User: The target is the putative ATP-dependent zinc protease domain-containing protein from unclassified Gammaproteobacteria.

Target sequence: MSPAARVADRLLIGEVERVNITPPGQSFMARIDTGAAGTSIHASNIVTFERDGRDWVRFQIIHPSMPAAMIIERPLARTVLIKRAGSETRERRLVVKMTVSLGALSEQIDVSLSERATMTYPVLIGRNFLRNLAIVDVSQRLIAQ

Starting minibinder: EVKVFITVPDDDEAVIILRHGKKSIKVDLPAGSSLKIEIDKNIKVTFTLTDKDGNVTIIKVDMSANQ

The predicted pose of the binder on its target:
């Protein structure tokens, strides 16, 4: 089925929305970014470790309304290498599966873990969530709550 | 030490809110998931969430009282 044939079935969202991330089940402000292929969440103290012969990731999520950081351990879904334009240096990012919910939309997707202390919003929603599901109105915010 | 075990039917879902003093945490329980909550003497909480596919998530939060 053509994406153009289904434009009316897509959720209209703004350039900033509140999303729920499960696990654990916390709500975050997110930038909606059609220029990003993938979705990411700000995390700190990101390390891999082995448990029962599997690769796992431990990381901390800080939420403004939480008095303490949440330490989360999940199976590592995969590792991606990011190459910046004009650089031979590659950045390693760890990916976990998470469910992202925005309005009536709920999708289990790859979410990369990124240390971005200067980011305005802790979550960036990319095309791996948006494709075929949403239309972004850059003049609006918080319309899909 | 306290241990609580919760299971969710395949056709339902749940939300657990744990509160101690001014601290609270919300944990979503998808359909068919189970949750183990372990609280030690220092009120450090470990959640072990197992989804319907057997994928495990561990969440640790220090819920000890401020003051």
């Amino acid at each position: 089925m053509s994406p153009a044939a289904r434009v009316a079935d897509r959720l209209l969202i703004g350039e900033v929305e509140r999303v729920n991330i499960t696990p654990p089940g916390q709500s975050f402000m997110a930038r909606i970014d059609t220029g990003a292929a993938g979705t990411s969440i700000h995390a700190s103290n990101i390390v891999t470790f082995e448990r029962d012969g599997r690769d796992w990731v431990r990381f901390q999520i800080i939420h403004p309304s939480m008095p303490a950081a949440m330490i989360i351990e999940r199976p590592l879904a995969r590792t991606v290498l990011i190459k910046r334009a004009g650089s031979e240096t590659r950045e390693r990012r760890l990916v976990v599966k998470m469910t992202v919910s925005l309005g009536a939309l709920s999708e289990q997707i790859d979410v990369s873990l990124s240390e971005r202390a200067t980011m305005t919003y802790p979550v960036l929603i990319g095309r791996n969530f948006l494709r075929n599901l949403a239309i972004v109105d850059v003049s609006q915010r918080l319309i899909a709550q | 030490e306290v241990k609580v075990f919760i299971t969710v039917p395949d056709d339902d879902e749940a939300v657990i809110i744990l509160r101690h003093g001014k601290k609270s945490i919300k944990v979503d329980l998808p359909a068919g998931s189970s949750l183990k909550i372990e609280i030690d003497k220092n009120i450090k909480v470990t959640f072990t969430l197992t989804d319907k596919d057997g994928n495990v998530t561990i969440i640790k939060v220090d819920m000890s009282a401020n003051q």

Expert: The structures and effects discussed here all come from prediction, with no binding measured.

User: Binder K26 hydrogen-bonds to the target's G25 and Q26, and binder I58 pairs its backbone with the target's E73. What does K26→E/I58→G do to binding?

Expert: It sharply weakens predicted binding, leaving no reliable complex. Glycine may loosen the pairing strand, though the charge reversal could also matter.

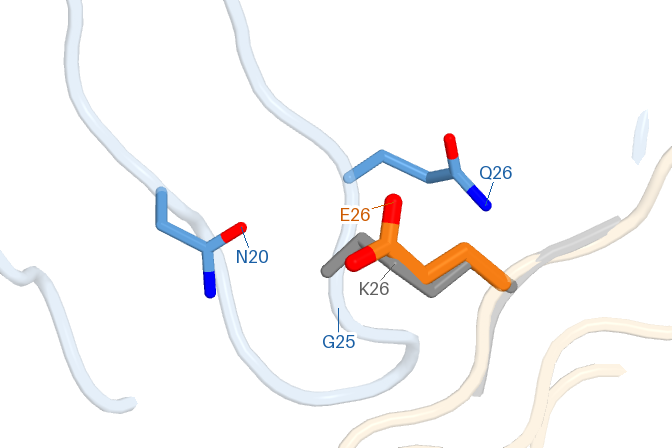
K26→E overlaid on the template's pose near target G25 and Q26, with the old side chain gray, the new one orange and target residues blue. Each close-up shows one of several predicted models, with close polar atoms joined by dashes; the text goes by what most predictions agree on, which may be fewer bonds.

User: Binder P30 grazes the target's T22, and K60 pairs with the target's I71 backbone. Is K26→A/P30→L/I58→V/K60→Y a gain or a loss?

Expert: Seemingly a large loss, with no dependable predicted pose. Four simultaneous changes obscure the cause, so the starting design remains the template.

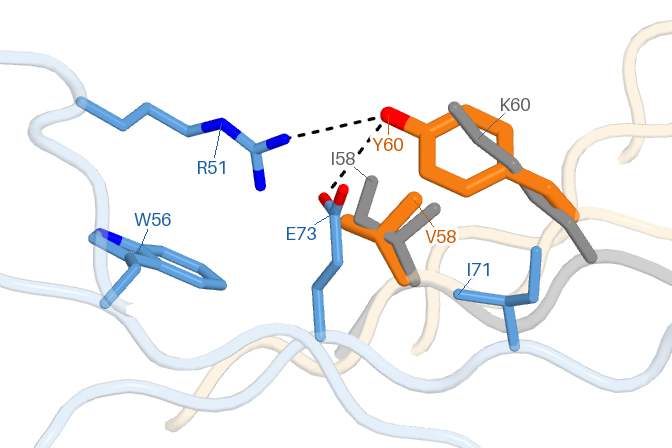
K60→Y and I58→V beside target R51, W56, I71 and E73.

User: Binder P9 has no steady contact. D28 hydrogen-bonds to the target's N20 and T22, pairs with its P24 backbone and rests on its G25. P9→A/D28→N: keep or toss, binding-wise?

Expert: Toss; predicted binding worsens greatly and the placement becomes uncertain. Asparagine can still form hydrogen bonds, so the old contacts offer no clear explanation.

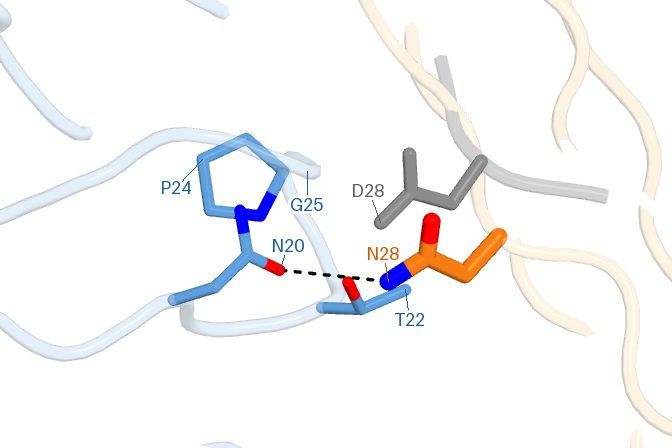
D28→N beside target N20, T22, P24 and G25.

User: Binder I25 lies against the target's M66 and M70. Assess whether I25→L/D28→V damages binding.

Expert: It does; predicted binding suffers badly, with no convincing complex. Branched valine may crowd the target around P24, though leucine could contribute.

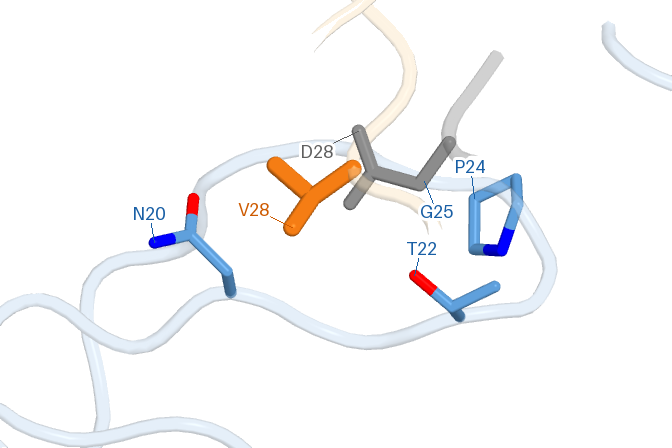
D28→V beside target N20, T22, P24 and G25.

User: What does I25→E/K26→L do to binding, at the binder positions touching the target's methionines and G25?

Expert: It greatly weakens predicted binding, and no clear pose emerges. A charge probably sits poorly against those nonpolar methionines, while leucine cannot hydrogen-bond as lysine can.

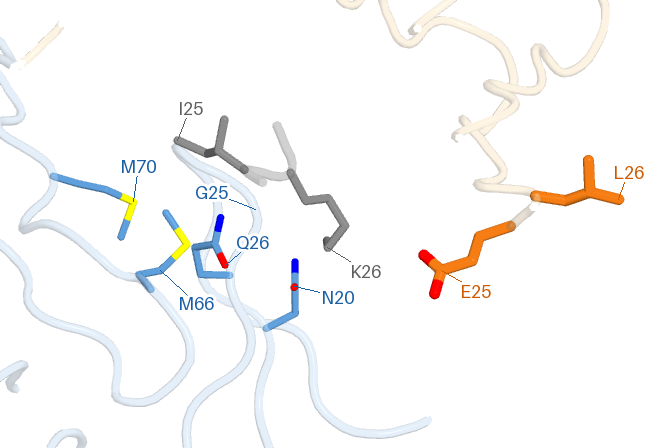
K26→L and I25→E overlaid on the template's pose near target G25, Q26, M66 and M70.

User: Binder T7, like P9, makes no lasting contact, and S24 brushes the target's M66. Is T7→I/P9→A/S24→T/D28→T a gain or a loss?

Expert: Seemingly a heavy loss; the predicted docking is unreliable. Threonine branches like valine and may fit position 28 awkwardly, but it is not tested alone.

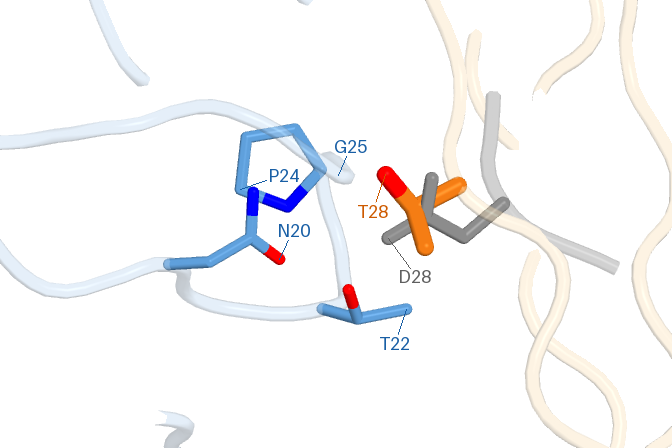
D28→T beside target N20, T22, P24 and G25.

User: Binder I59 nestles against the target's P24 and I72. S24→E/I59→M: keep or toss?

Expert: Toss; predicted binding falls steeply, without a trustworthy pose. Flexible methionine may fill this nonpolar patch less well than isoleucine, or the added charge may interfere.

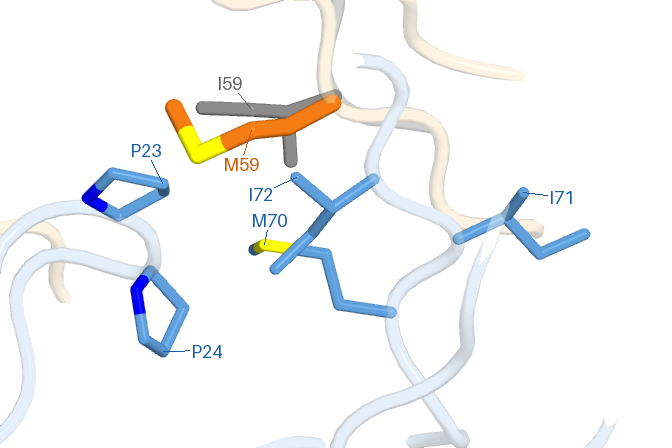
I59→M beside target P23, P24, M70 and I72.

User: Binder T57 touches the target's P23 and R74, hydrogen-bonding to the arginine. Assess whether I25→V/T57→V damages binding.

Expert: It does, severely, in a prediction that leaves the pose unresolved. Valine keeps threonine's shape but lacks its hydroxyl, which may be needed beside the target's R74.

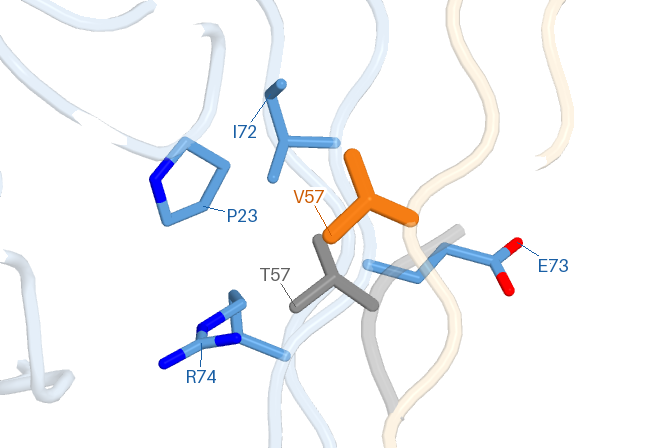
T57→V beside target P23, I72, E73 and R74.

User: Binder D28 bonds to the target's N20, T22 and P24, while K60 has only its backbone pairing with the target's I71. What does D28→A/K60→Y do to binding?

Expert: It strengthens predicted binding, and this becomes the template. Y60 keeps the pairing, lies over the target's I71 and E73, and hydrogen-bonds to E73. A28 retains only the backbone bond to the target's P24. Binder I59 gains contact with the target's M70, while K26 loses its bond to the target's G25. The ring's added coverage plausibly helps, but K60→Y also appears in an earlier loss, so credit belongs to the pair.

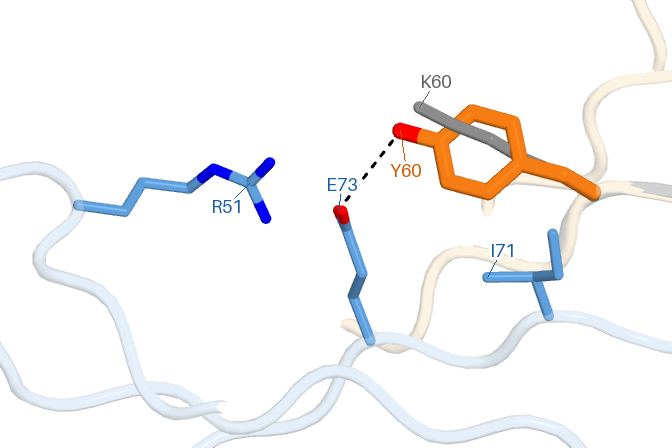
K60→Y beside target R51, I71 and E73.

User: Now binder I25 touches the target's M70, A28 pairs with its P24, Y60 bonds to its E73, and V61 skims its A68 to M70. Is I25→V/A28→H/Y60→F/V61→H a gain or a loss?

Expert: Seemingly a major loss, with no credible predicted complex. Phenylalanine lacks the hydroxyl to bond with the target's E73, and either histidine may add unwelcome bulk.

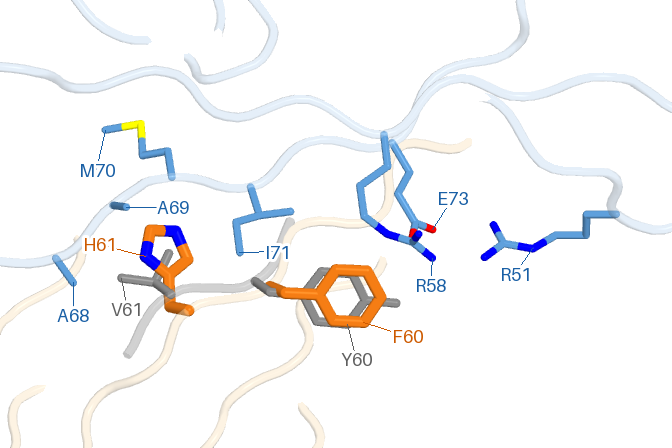
Y60→F and V61→H beside target A68, A69, M70, I71 and E73.

User: Binder S24 grazes the target's P67, V27 grazes its P24 and M70, P30 rests on its T22, and T57 bonds to its R74. S24→E/V27→H/P30→Y/T57→S: keep or toss?

Expert: Toss; predicted binding is much worse and the pose doubtful. Serine keeps a hydroxyl but loses a methyl that may aid packing, and histidine may be too polar for its surroundings.

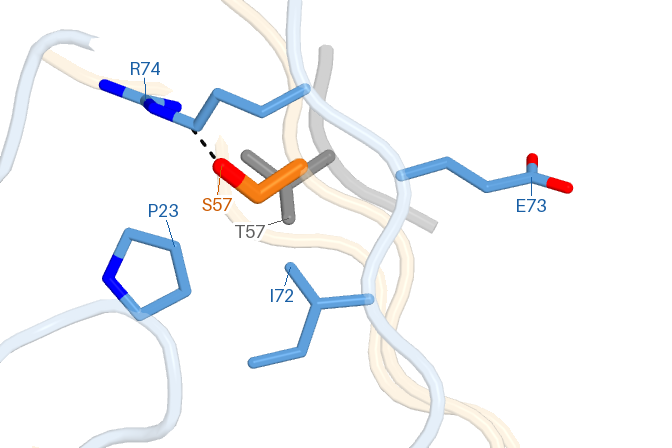
T57→S beside target P23, I72, E73 and R74.

User: Binder A28 and I58 pair through their backbones with the target's P24 and E73, respectively. Assess whether A28→S/I58→G damages binding.

Expert: It does; predicted binding drops sharply, with no settled arrangement. Glycine favors strands far less than isoleucine, so even a backbone contact may depend on the side chain.

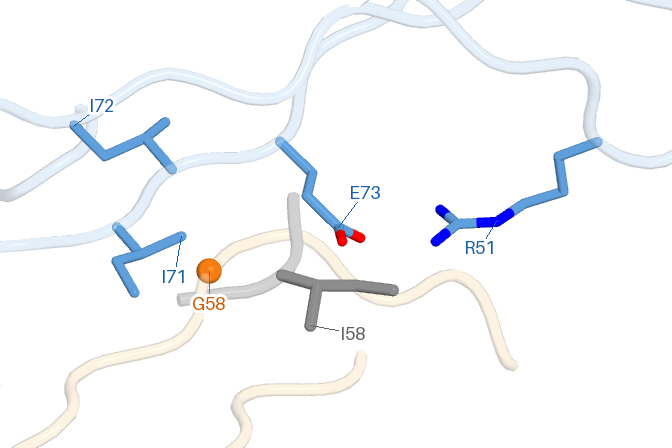
I58→G beside target R51, I71, I72 and E73.

User: Binder F5 and N55 lack steady contacts, I25 meets the target's M70, and V27 brushes its P24 and M70. What does F5→N/I25→V/V27→I/N55→E do to binding?

Expert: It strengthens predicted binding, giving a new template. E55 forms a salt bridge with the target's R54 and leans on its P75. V25 and I27 keep their predecessors' contacts, and N5 stays clear of the target. The new charge pair is the likeliest reason, though nothing isolates it.

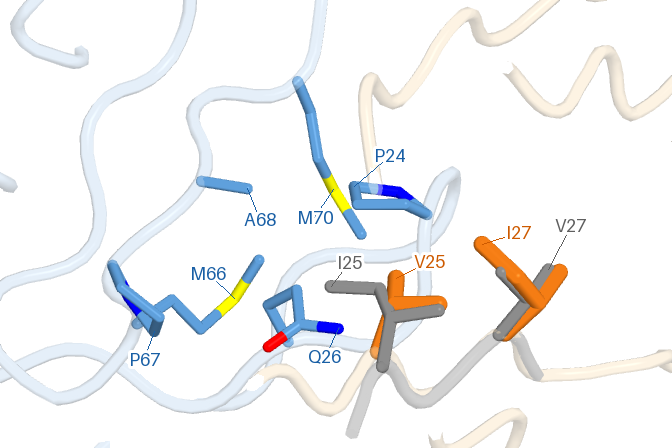
I25→V and V27→I beside target P24, M66 and M70.

User: Binder S24 and L49 lightly touch the target's M66 and P23, respectively. I58 pairs with its E73, and I59 sits against its P24, M70 and I72. Is S24→D/L49→A/I58→A/I59→E a gain or a loss?

Expert: Seemingly a severe loss, with no believable predicted pose. Burying glutamate among three nonpolar residues is probably costly.

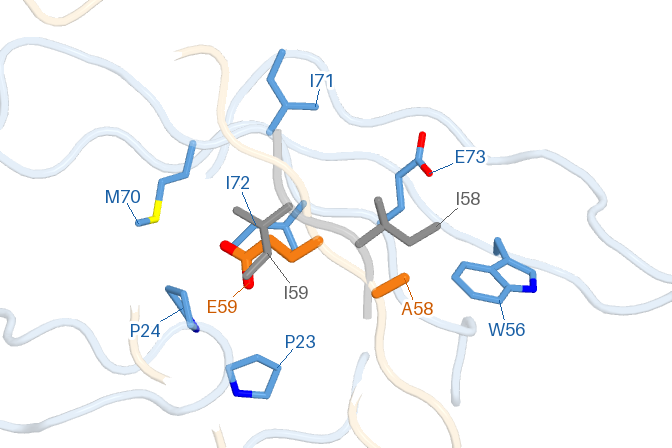
I59→E and I58→A overlaid on the template's pose near target P24, M70, I72 and E73.

User: Binder I27 skims the target's P24 and M70, and I58 pairs with its E73. I27→Q/I58→R: keep or toss?

Expert: Toss; predicted binding worsens greatly and the docking is uncertain. Replacing two branched, nonpolar residues with long polar ones may destabilize the binder's contacting strands.

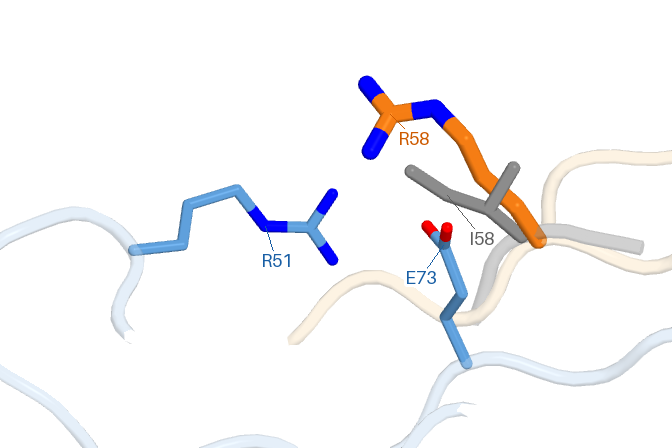
I58→R beside target R51 and E73.

User: Binder E55 bridges to the target's R54 and T57 bonds to its R74, while S24 and I27 make glancing contacts. Assess whether S24→I/I27→R/E55→Q/T57→R damages binding.

Expert: It does; predicted binding suffers heavily, with no reliable placement. Glutamine cannot form the salt bridge, and the target's R74 may repel the new R57.

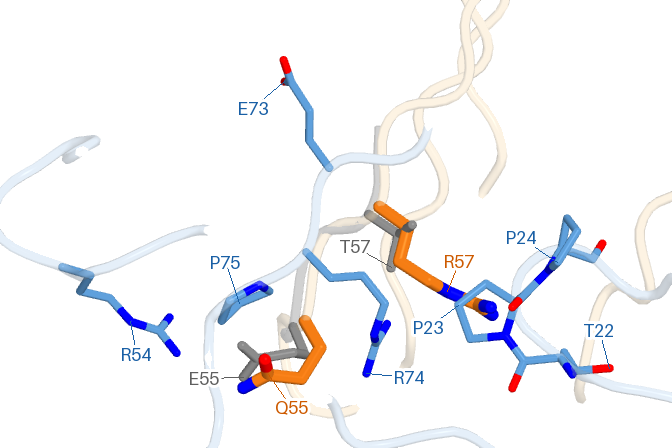
T57→R and E55→Q overlaid on the template's pose near target P23, R54, R74 and P75.

User: Binder I58 pairs with the target's E73, and V61 just reaches its A68, A69 and M70. What does I58→Q/V61→H do to binding?

Expert: It markedly weakens predicted binding. Q58 keeps the pairing, while H61 presses on the target's M66, A68 and M70 and hydrogen-bonds to its A69 backbone. However, binder V25 loses the target's M70, and A28 trades its bond to the target's P24 for bonds to T22 and G25. The larger histidine may displace the binder's other contacting strand.

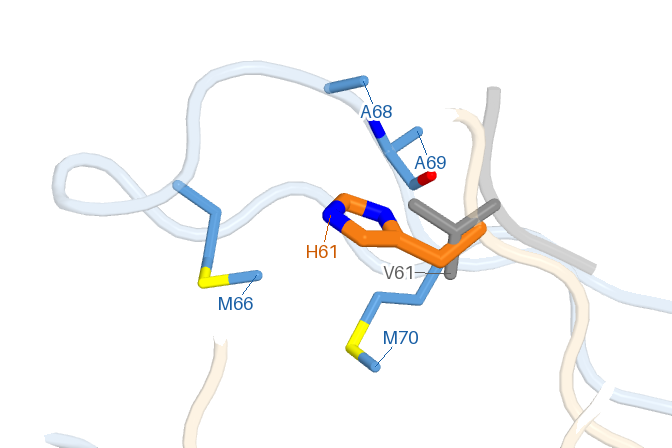
V61→H beside target M66, A68, A69 and M70.

User: Binder K26 and A28 make backbone bonds to the target's Q26 and P24, respectively. I59 fills the nonpolar patch, and V61 grazes the target's A68 to M70. Is K26→S/A28→Y/I59→F/V61→L a gain or a loss?

Expert: Seemingly a large predicted loss, so the template stands. S26 and F59 preserve the old contacts, and L61 meets the target's M66, P67, A68 and M70. Y28 lies against the target's N20, G25 and S101, with backbone bonds shifted to T22 and G25. Binder P30 reaches the target's T99, and D51 bonds to its R74 and Q108. Yet binder V25 and V56 lose the target's M70 and W56, respectively. The added bulk seems to push the binder into a less favorable position.

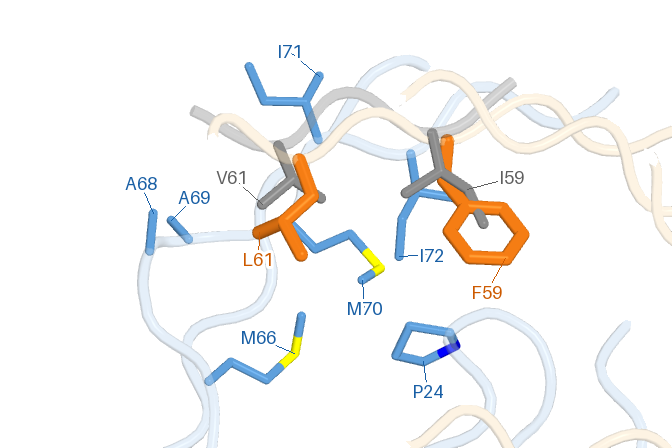
I59→F and V61→L beside target P24, M66, A68, M70 and I72.

User: Which design is best overall, and what does this target want?

Expert: The best carries F5→N/I25→V/V27→I/D28→A/N55→E/K60→Y. It is predicted to bind far better than the start, with a confidently modelled interface.

Its sequence: EVKVNITVPDDDEAVIILRHGKKSVKIALPAGSSLKIEIDKNIKVTFTLTDKDGEVTIIYVDMSANQ

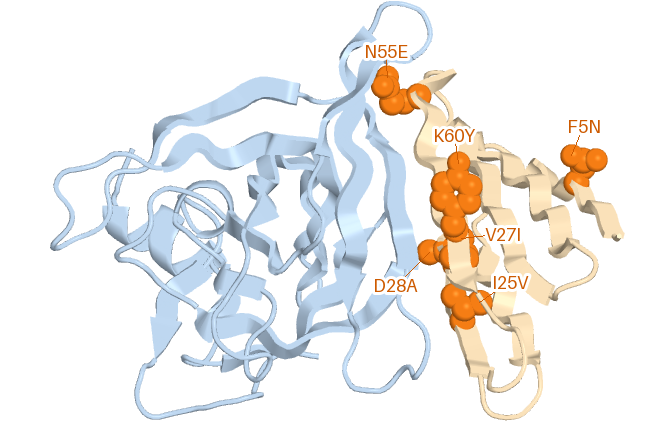
The final complex, with the target pale blue, the binder pale orange and side chains that differ from the start as orange spheres.

The predictions favor two binder strands making backbone bonds: positions 58 and 60 to the target's E73 and I71, and 26 and 28 to its Q26 and P24. They favor branched, nonpolar side chains at binder 25, 27 and 59 around the target's P24, M70 and I72, at 56 against its W56, and at 58 to support the strand. Polar anchors complete the fit: binder E55 with the target's R54, T57 with its R74, and Y60 with its E73.

Since substitutions always come in groups, each preference is an inference. The predictions lean toward small alanine at binder 28 and valine at 61, and away from bulk at either, glycine at 58, charges in the nonpolar patch, or arginine facing the target's R74. Extra contacts appear to be a poor trade when they shift the strand pairing.